# Point mutations in a minibinder against a Streptococcaceae acylphosphatase

The target was an acylphosphatase from Streptococcaceae.

Target sequence: MQKLKIIVSGRVQGVGFRFGCIQLAQQYGIYGRVWNNPDGTVGILAQAEDAVALQSFVTAVRKGPTPFAKVTYLEAIADNSELFSDFKIV

Starting binder sequence: VPKSPRQRLLEQMLPAGKADVADAIAEGASQRELRALHRWLYEKLLAESREFAEAFKRQMVLN

A model of the two together, with the target as the first chain:
Amino acid sequence: MQKLKIIVSGRVQGVGFRFGCIQLAQQYGIYGRVWNNPDGTVGILAQAEDAVALQSFVTAVRKGPTPFAKVTYLEAIADNSELFSDFKIV
Amino acid sequence: VPKSPRQRLLEQMLPAGKADVADAIAEGASQRELRALHRWLYEKLLAESREFAEAFKRQMVLN
């Protein structure tokens, strides 16, 4: 199981970002969590057994999970959170 | 009847869509931007479940 913590900056709140992440997670088989941070960024915990699926998810998030989002910066780092069995907004 | 994983996912998608519209309003989105966002969210929900798409439509009132 590969695990990433992702922080996304740009026009990413109020644009359907979290909703779009849920759809992408379903599409690629990603478990995890997504939330808005008070500083205007979006946080994501993303876990997958398939490293290609996880990278495809990150690529899609970087492109913007909705047509209204504009990602100006994305950081992804290795994560050691507990295993999830779903993908939820928190 | 136990909820399927798909049902649980859809139950997350609906409130996420509502929260995203509320955030857009709070950030001063124009009516044109709000209608575009609402339409996009509705169509994405509709692709998964007509019941959830209709619930979203009923709960979101845009003039």
């Amino acid at each position: 199981m590969q695990k990433l913590k992702i922080i996304v900056s740009g026009r990413v709140q109020g644009v359907g970002f979290r909703f779009g992440c849920i759809q992408l997670a379903q599409q690629y088989g990603i478990y995890g969590r997504v939330w808005n941070n008070p500083d205007g960024t979006v946080g994501i915990l993303a876990q997958a057994e398939d490293a290609v699926a996880l990278q495809s998810f990150v690529t899609a998030v970087r492109k913007g999970p909705t047509p209204f989002a504009k990602v100006t910066y994305l950081e992804a780092i290795a994560d050691n959170s507990e295993l999830f069995s779903d993908f939820k907004i928190v | 009847v136990p909820k399927s994983p798909r049902q649980r996912l859809l139950e997350q998608m609906l409130p996420a869509g509502k929260a995203d519209v509320a955030d857009a309003i709070a950030e001063g989105a124009s009516q044109r931007e709000l209608r575009a966002l609402h339409r996009w969210l509705y169509e994405k929900l509709l692709a998964e479940s007509r019941e959830f798409a209709e619930a979203f439509k009923r709960q979101m009132v845009l003039n």

Nothing was measured at the bench, and all structures and effects on binding are a model's predictions.

## 1. M13→F

Against the starting design, M13→F was predicted to bind more weakly. M13, in the binder's first helix, had rested against target F19 and Q23, whereas the phenylalanine variant could not be placed on the target with confidence. A rigid ring may have been too bulky for a space that accommodated flexible methionine. The starting sequence remained the working design.

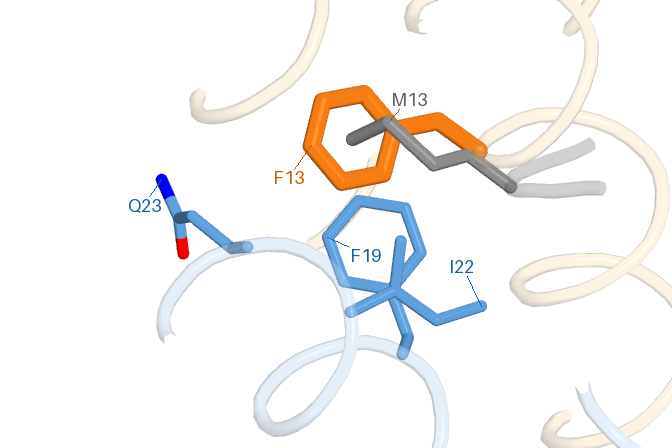
M13→F beside target F19, I22 and Q23, with the old side chain in gray, the new one in orange and target residues in blue. Here and below, any dashes link polar atoms that lie close in one sampled model; the discussion ignores those that don't recur across predictions.

## 2. M13→L

The sequence containing M13→L bound the target far more tightly in the model. Leucine kept the contacts with target F19 and Q23 and also reached I22, suggesting that a compact, branched side chain suited this largely hydrophobic patch. Elsewhere, binder E33 gained a salt bridge to target R11, and binder L9 lost contact with target I22. This variant became the working design.

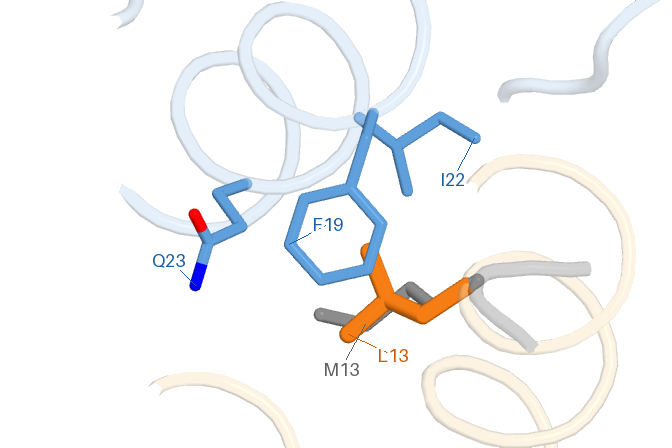
M13→L with target F19, I22 and Q23.

## 3. L9→Y

For L9→Y, the prediction was better binding. In the working design, this first-helix leucine touched only Q26 of the target, while tyrosine lay along I22, Q23 and Q26. Its larger ring and polar tip plausibly suited a helical surface that mixed hydrocarbon with amides. Binder E27 also met target Q13, while binder A16 parted from target I89. The mutation was carried forward.

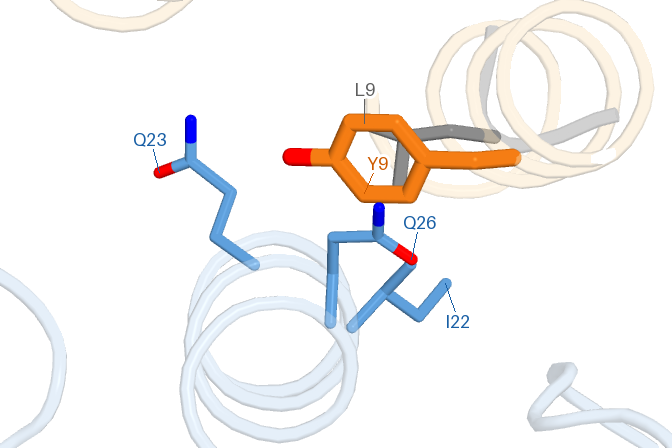
L9→Y with target I22, Q23 and Q26.

## 4. L41→R

Relative to the working design, predicted binding with L41→R was far weaker. L41, in the binder's second helix, had leaned on target F19, and the arginine variant yielded no reliable bound arrangement. The likely cost was placing a long, charged side chain where a nonpolar one had covered the aromatic ring. Leucine was retained.

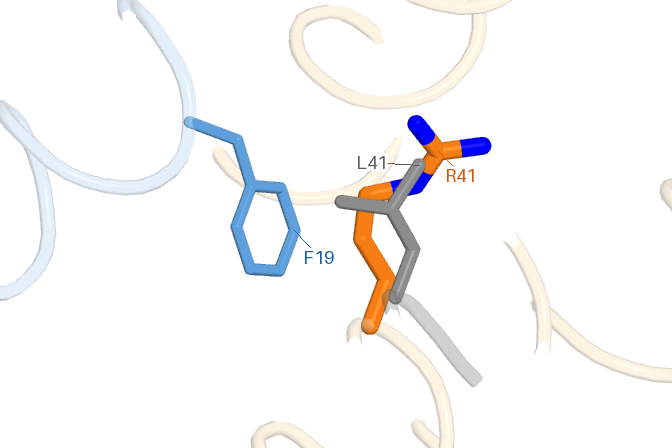
L41→R beside target F19.

## 5. L45→V

The variant carrying L45→V was expected to bind the target more loosely. Both residues touched target F19 from the second helix, but binder L13 lost target I22 and Q23, and binder Q12 also lost I22. The shorter valine may have altered how the helices sat. A new hydrogen bond from binder Q12 to the target F87 backbone and a contact between binder K44 and target Q23 apparently did not compensate, and the mutation was dropped.

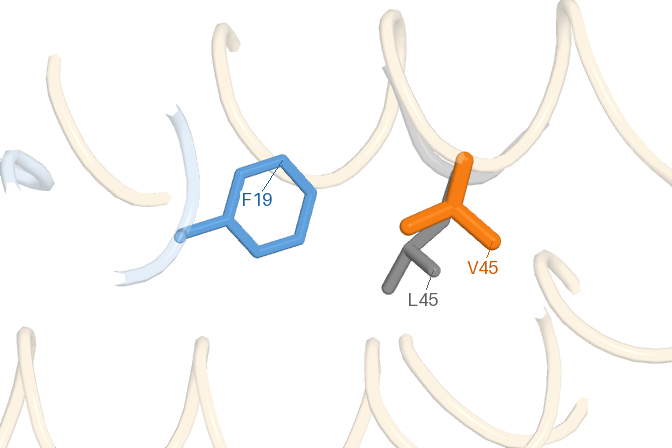
L45→V beside target F19.

## 6. L45→Y

In short, L45→Y was predicted to make binding much worse. Tyrosine preserved leucine's contact with target F19, and binder A16 regained target I89, but binder L13 again lost target Q23. Taken with valine, this suggested that the position needed a side chain of about leucine's size and shape. The working design was unchanged.

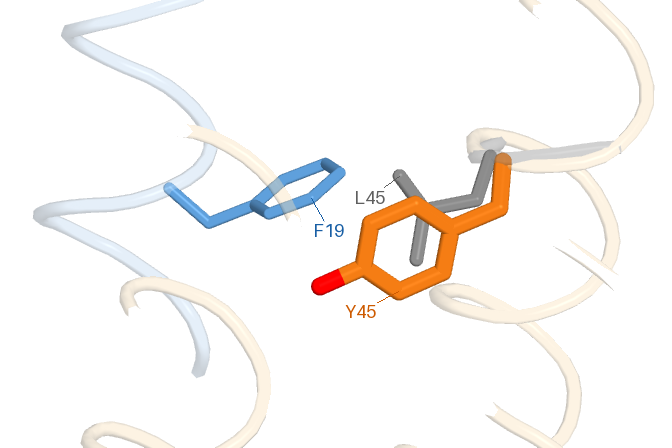
L45→Y beside target F19.

## 7. W40→V

Compared with the working design, W40→V gave far weaker computed binding. The second-helix tryptophan had spanned target F19 and the loop residues T66, P67 and F68, of which valine reached only F68. Losing that broad coverage probably outweighed gains elsewhere, including a hydrogen bond from binder E48 to target Q23. Tryptophan was kept.

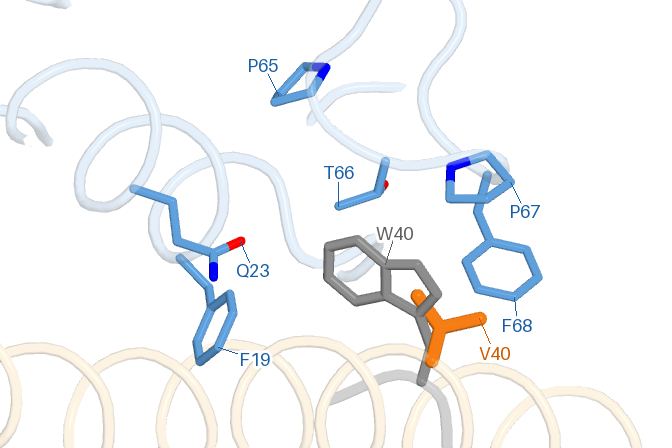
W40→V with target F19, Q23 and the loop from P65 to F68.

## 8. D20→T

The sequence containing D20→T was predicted to hold the target much more loosely. From the first helix, D20 had touched target G16, formed a salt bridge with R18 and hydrogen-bonded to the F19 backbone. Threonine retained only the G16 contact, and the binder's A19 backbone also lost its hydrogen bond to target R18. A neutral hydroxyl seemingly could not replace a carboxylate that served both a positive side chain and the main chain. The mutation was discarded.

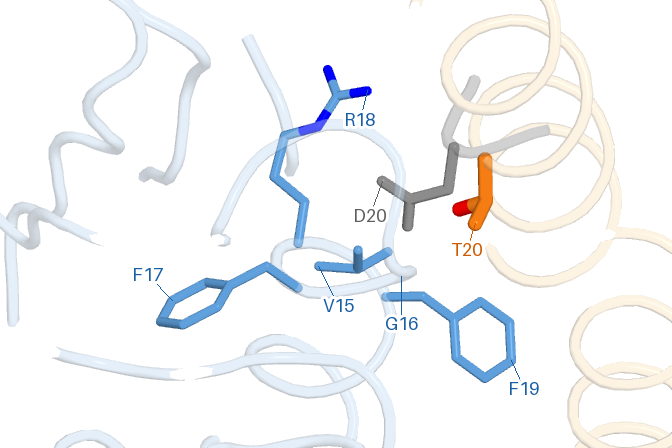
D20→T with target V15, G16, F17, R18 and F19.

## 9. W40→L

For W40→L, the computed outcome was worse binding. Leucine still met target T66, P67 and F68, but no longer reached F19. The penalty was milder than with valine, consistent with predicted binding improving as this side chain covered more of the surface between the target's loop and helix. W40 stayed in the working design.

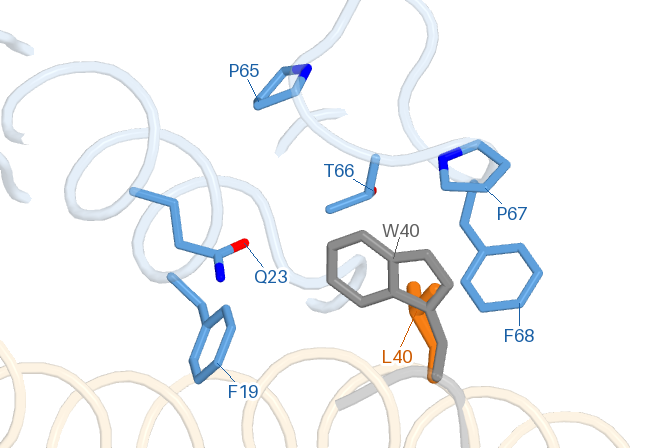
W40→L with target F19, Q23 and the loop from P65 to F68.

## 10. G17→W

Set against the working design, G17→W was far weaker in modelled binding. The first-helix glycine had only grazed target F19. Tryptophan made fuller contact with it, but binder L13 lost target Q23. Because binder side chains already surrounded F19, an added indole may have crowded its neighbours. Glycine was retained.

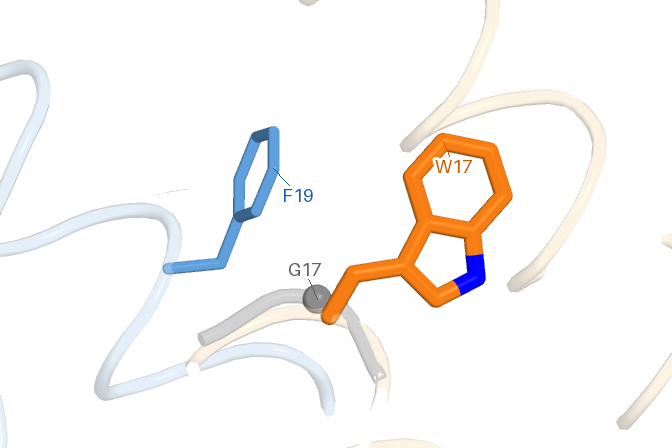
G17→W beside target F19.

## 11. E27→P

With E27→P, the binder was expected to attach far more loosely. E27, late in the first helix, had lain against target Q13, and no dependable complex emerged after its replacement. Proline lacks the amide hydrogen used in helical hydrogen bonding, so it may have distorted the helix as well as removing that contact. The mutation was not kept.

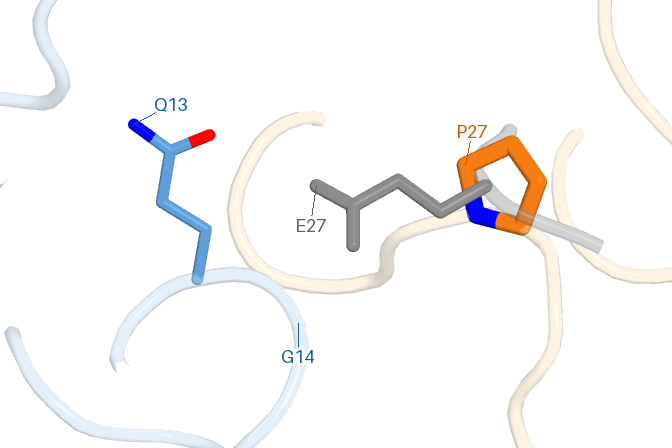
E27→P with target Q13 and G14.

## 12. A16→F

The prediction for A16→F was much worse binding. The alanine had sat against target F19 from the first helix, and with phenylalanine the binder's placement became uncertain. The simplest inference was that a gap suited to a methyl group could not admit a ring. The working design kept alanine.

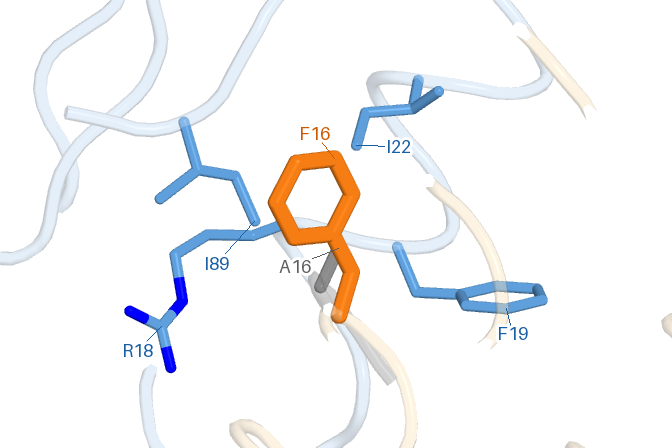
A16→F with target R18, F19, I22 and I89.

## 13. L41→I

Relative to the working design, L41→I gave stronger predicted binding. Isoleucine contacted target F19 as leucine had, so the local contacts did not explain the gain. Moving the branch point while staying nonpolar may have adjusted the fit, since binder D20 gained a hydrogen bond to the target R18 backbone and binder K44 met target Q23. This variant became the working design.

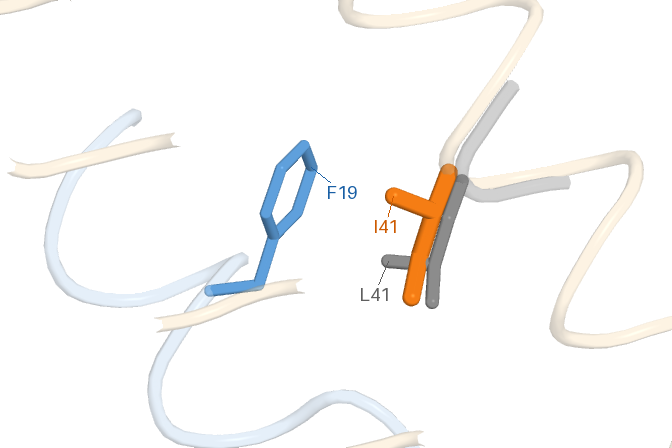
L41→I beside target F19.

## 14. L45→V

The sequence containing L45→V, now alongside I41, bound the target far more loosely in the model. Valine again kept the contact with target F19, while binder L13 again lost target Q23. Isoleucine one helical turn away therefore did not appear to rescue the shorter side chain, and L45 was retained.

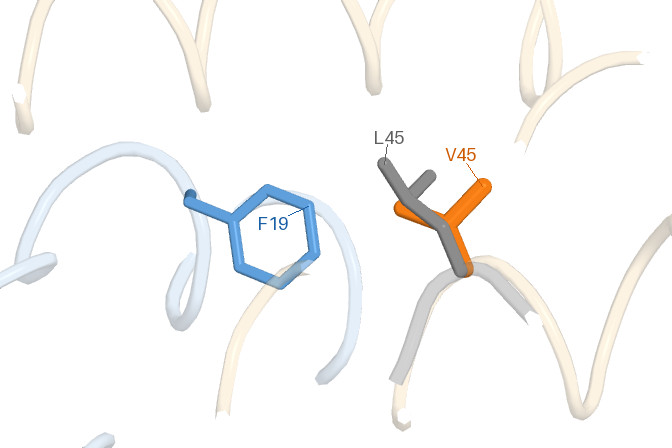
L45→V shown with target F19.

## 15. P15→L

In brief, P15→L was predicted to improve binding. Both residues only brushed target I89, so direct contact offered little explanation. Removing a proline may instead have made the first helix more regular. Binder Q12 gained a hydrogen bond to the target I89 backbone, and binder E48 gained one to target Q23. Meanwhile, binder Y9 lost target Q23, and the backbone-mediated hydrogen bonds from binder A19 and D20 to target R18 disappeared. The mutation was carried forward.

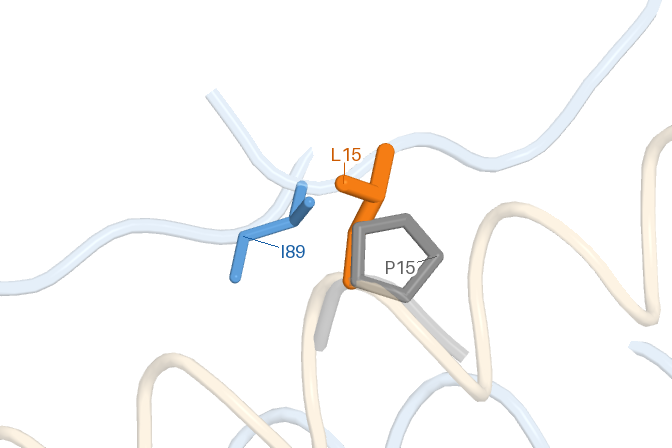
P15→L beside target I89.

## 16. A16→R

Against the working design, A16→R was computed to bind far more weakly. Where alanine had touched only target F19, arginine also reached R18, I22 and I89, but brought its positive charge close to that of R18. Binder D20 lost its salt bridge to target R18 and its hydrogen bond to the F19 backbone, and binder D23 lost its hydrogen bond to target N36. As with phenylalanine, bulk was probably the difficulty, here compounded by repulsion. The mutation was rejected.

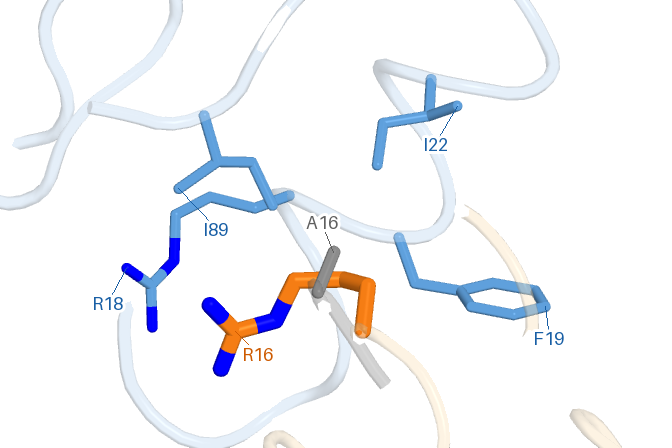
A16→R with target R18, F19, I22 and I89.

## The final design and the target's preferences

The best design combined L9→Y/M13→L/P15→L/L41→I and was predicted to bind far better than the start.

Final binder sequence: VPKSPRQRYLEQLLLAGKADVADAIAEGASQRELRALHRWIYEKLLAESREFAEAFKRQMVLN

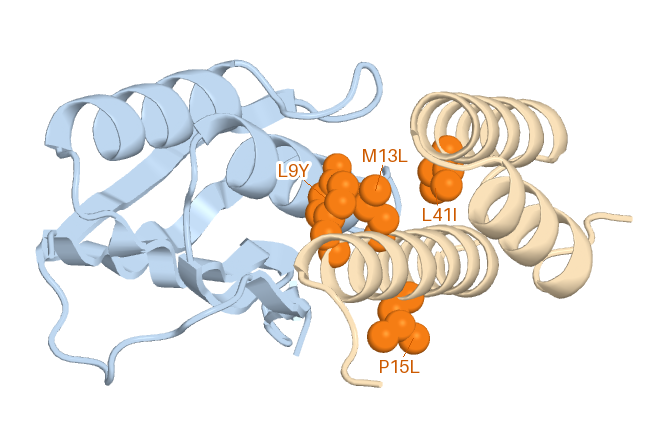
The whole final complex, with the target in pale blue, the binder in pale orange and side chains that differ from the start as orange spheres.

The predictions favored a closely fitted, mostly nonpolar surround for target F19. On the binder, this meant leucine at 13 and 45, isoleucine at 41, small residues at 16 and 17, and a tryptophan at 40 broad enough to extend from target F19 to the T66–F68 loop. Tyrosine was preferred at binder position 9, against target I22 and Q26, and leucine was preferred to proline at 15.

They also favored aspartate at binder position 20, where it engaged target R18 and the F19 backbone. Further polar links joined binder D23 to target R18 and N36, binder E33 to target R11, binder Q12 to the target I89 backbone and binder E48 to target Q23, although no variant tested those binder positions.

The changes to avoid, according to the model, were aromatic bulk at binder positions 13, 16, 17 and 45, smaller side chains at 40 and 45, arginine at 16 or 41, loss of the carboxylate at 20, and proline at 27. Touching more of the target brought no predicted benefit when it came at the expense of the anchoring contacts around R18 and F19.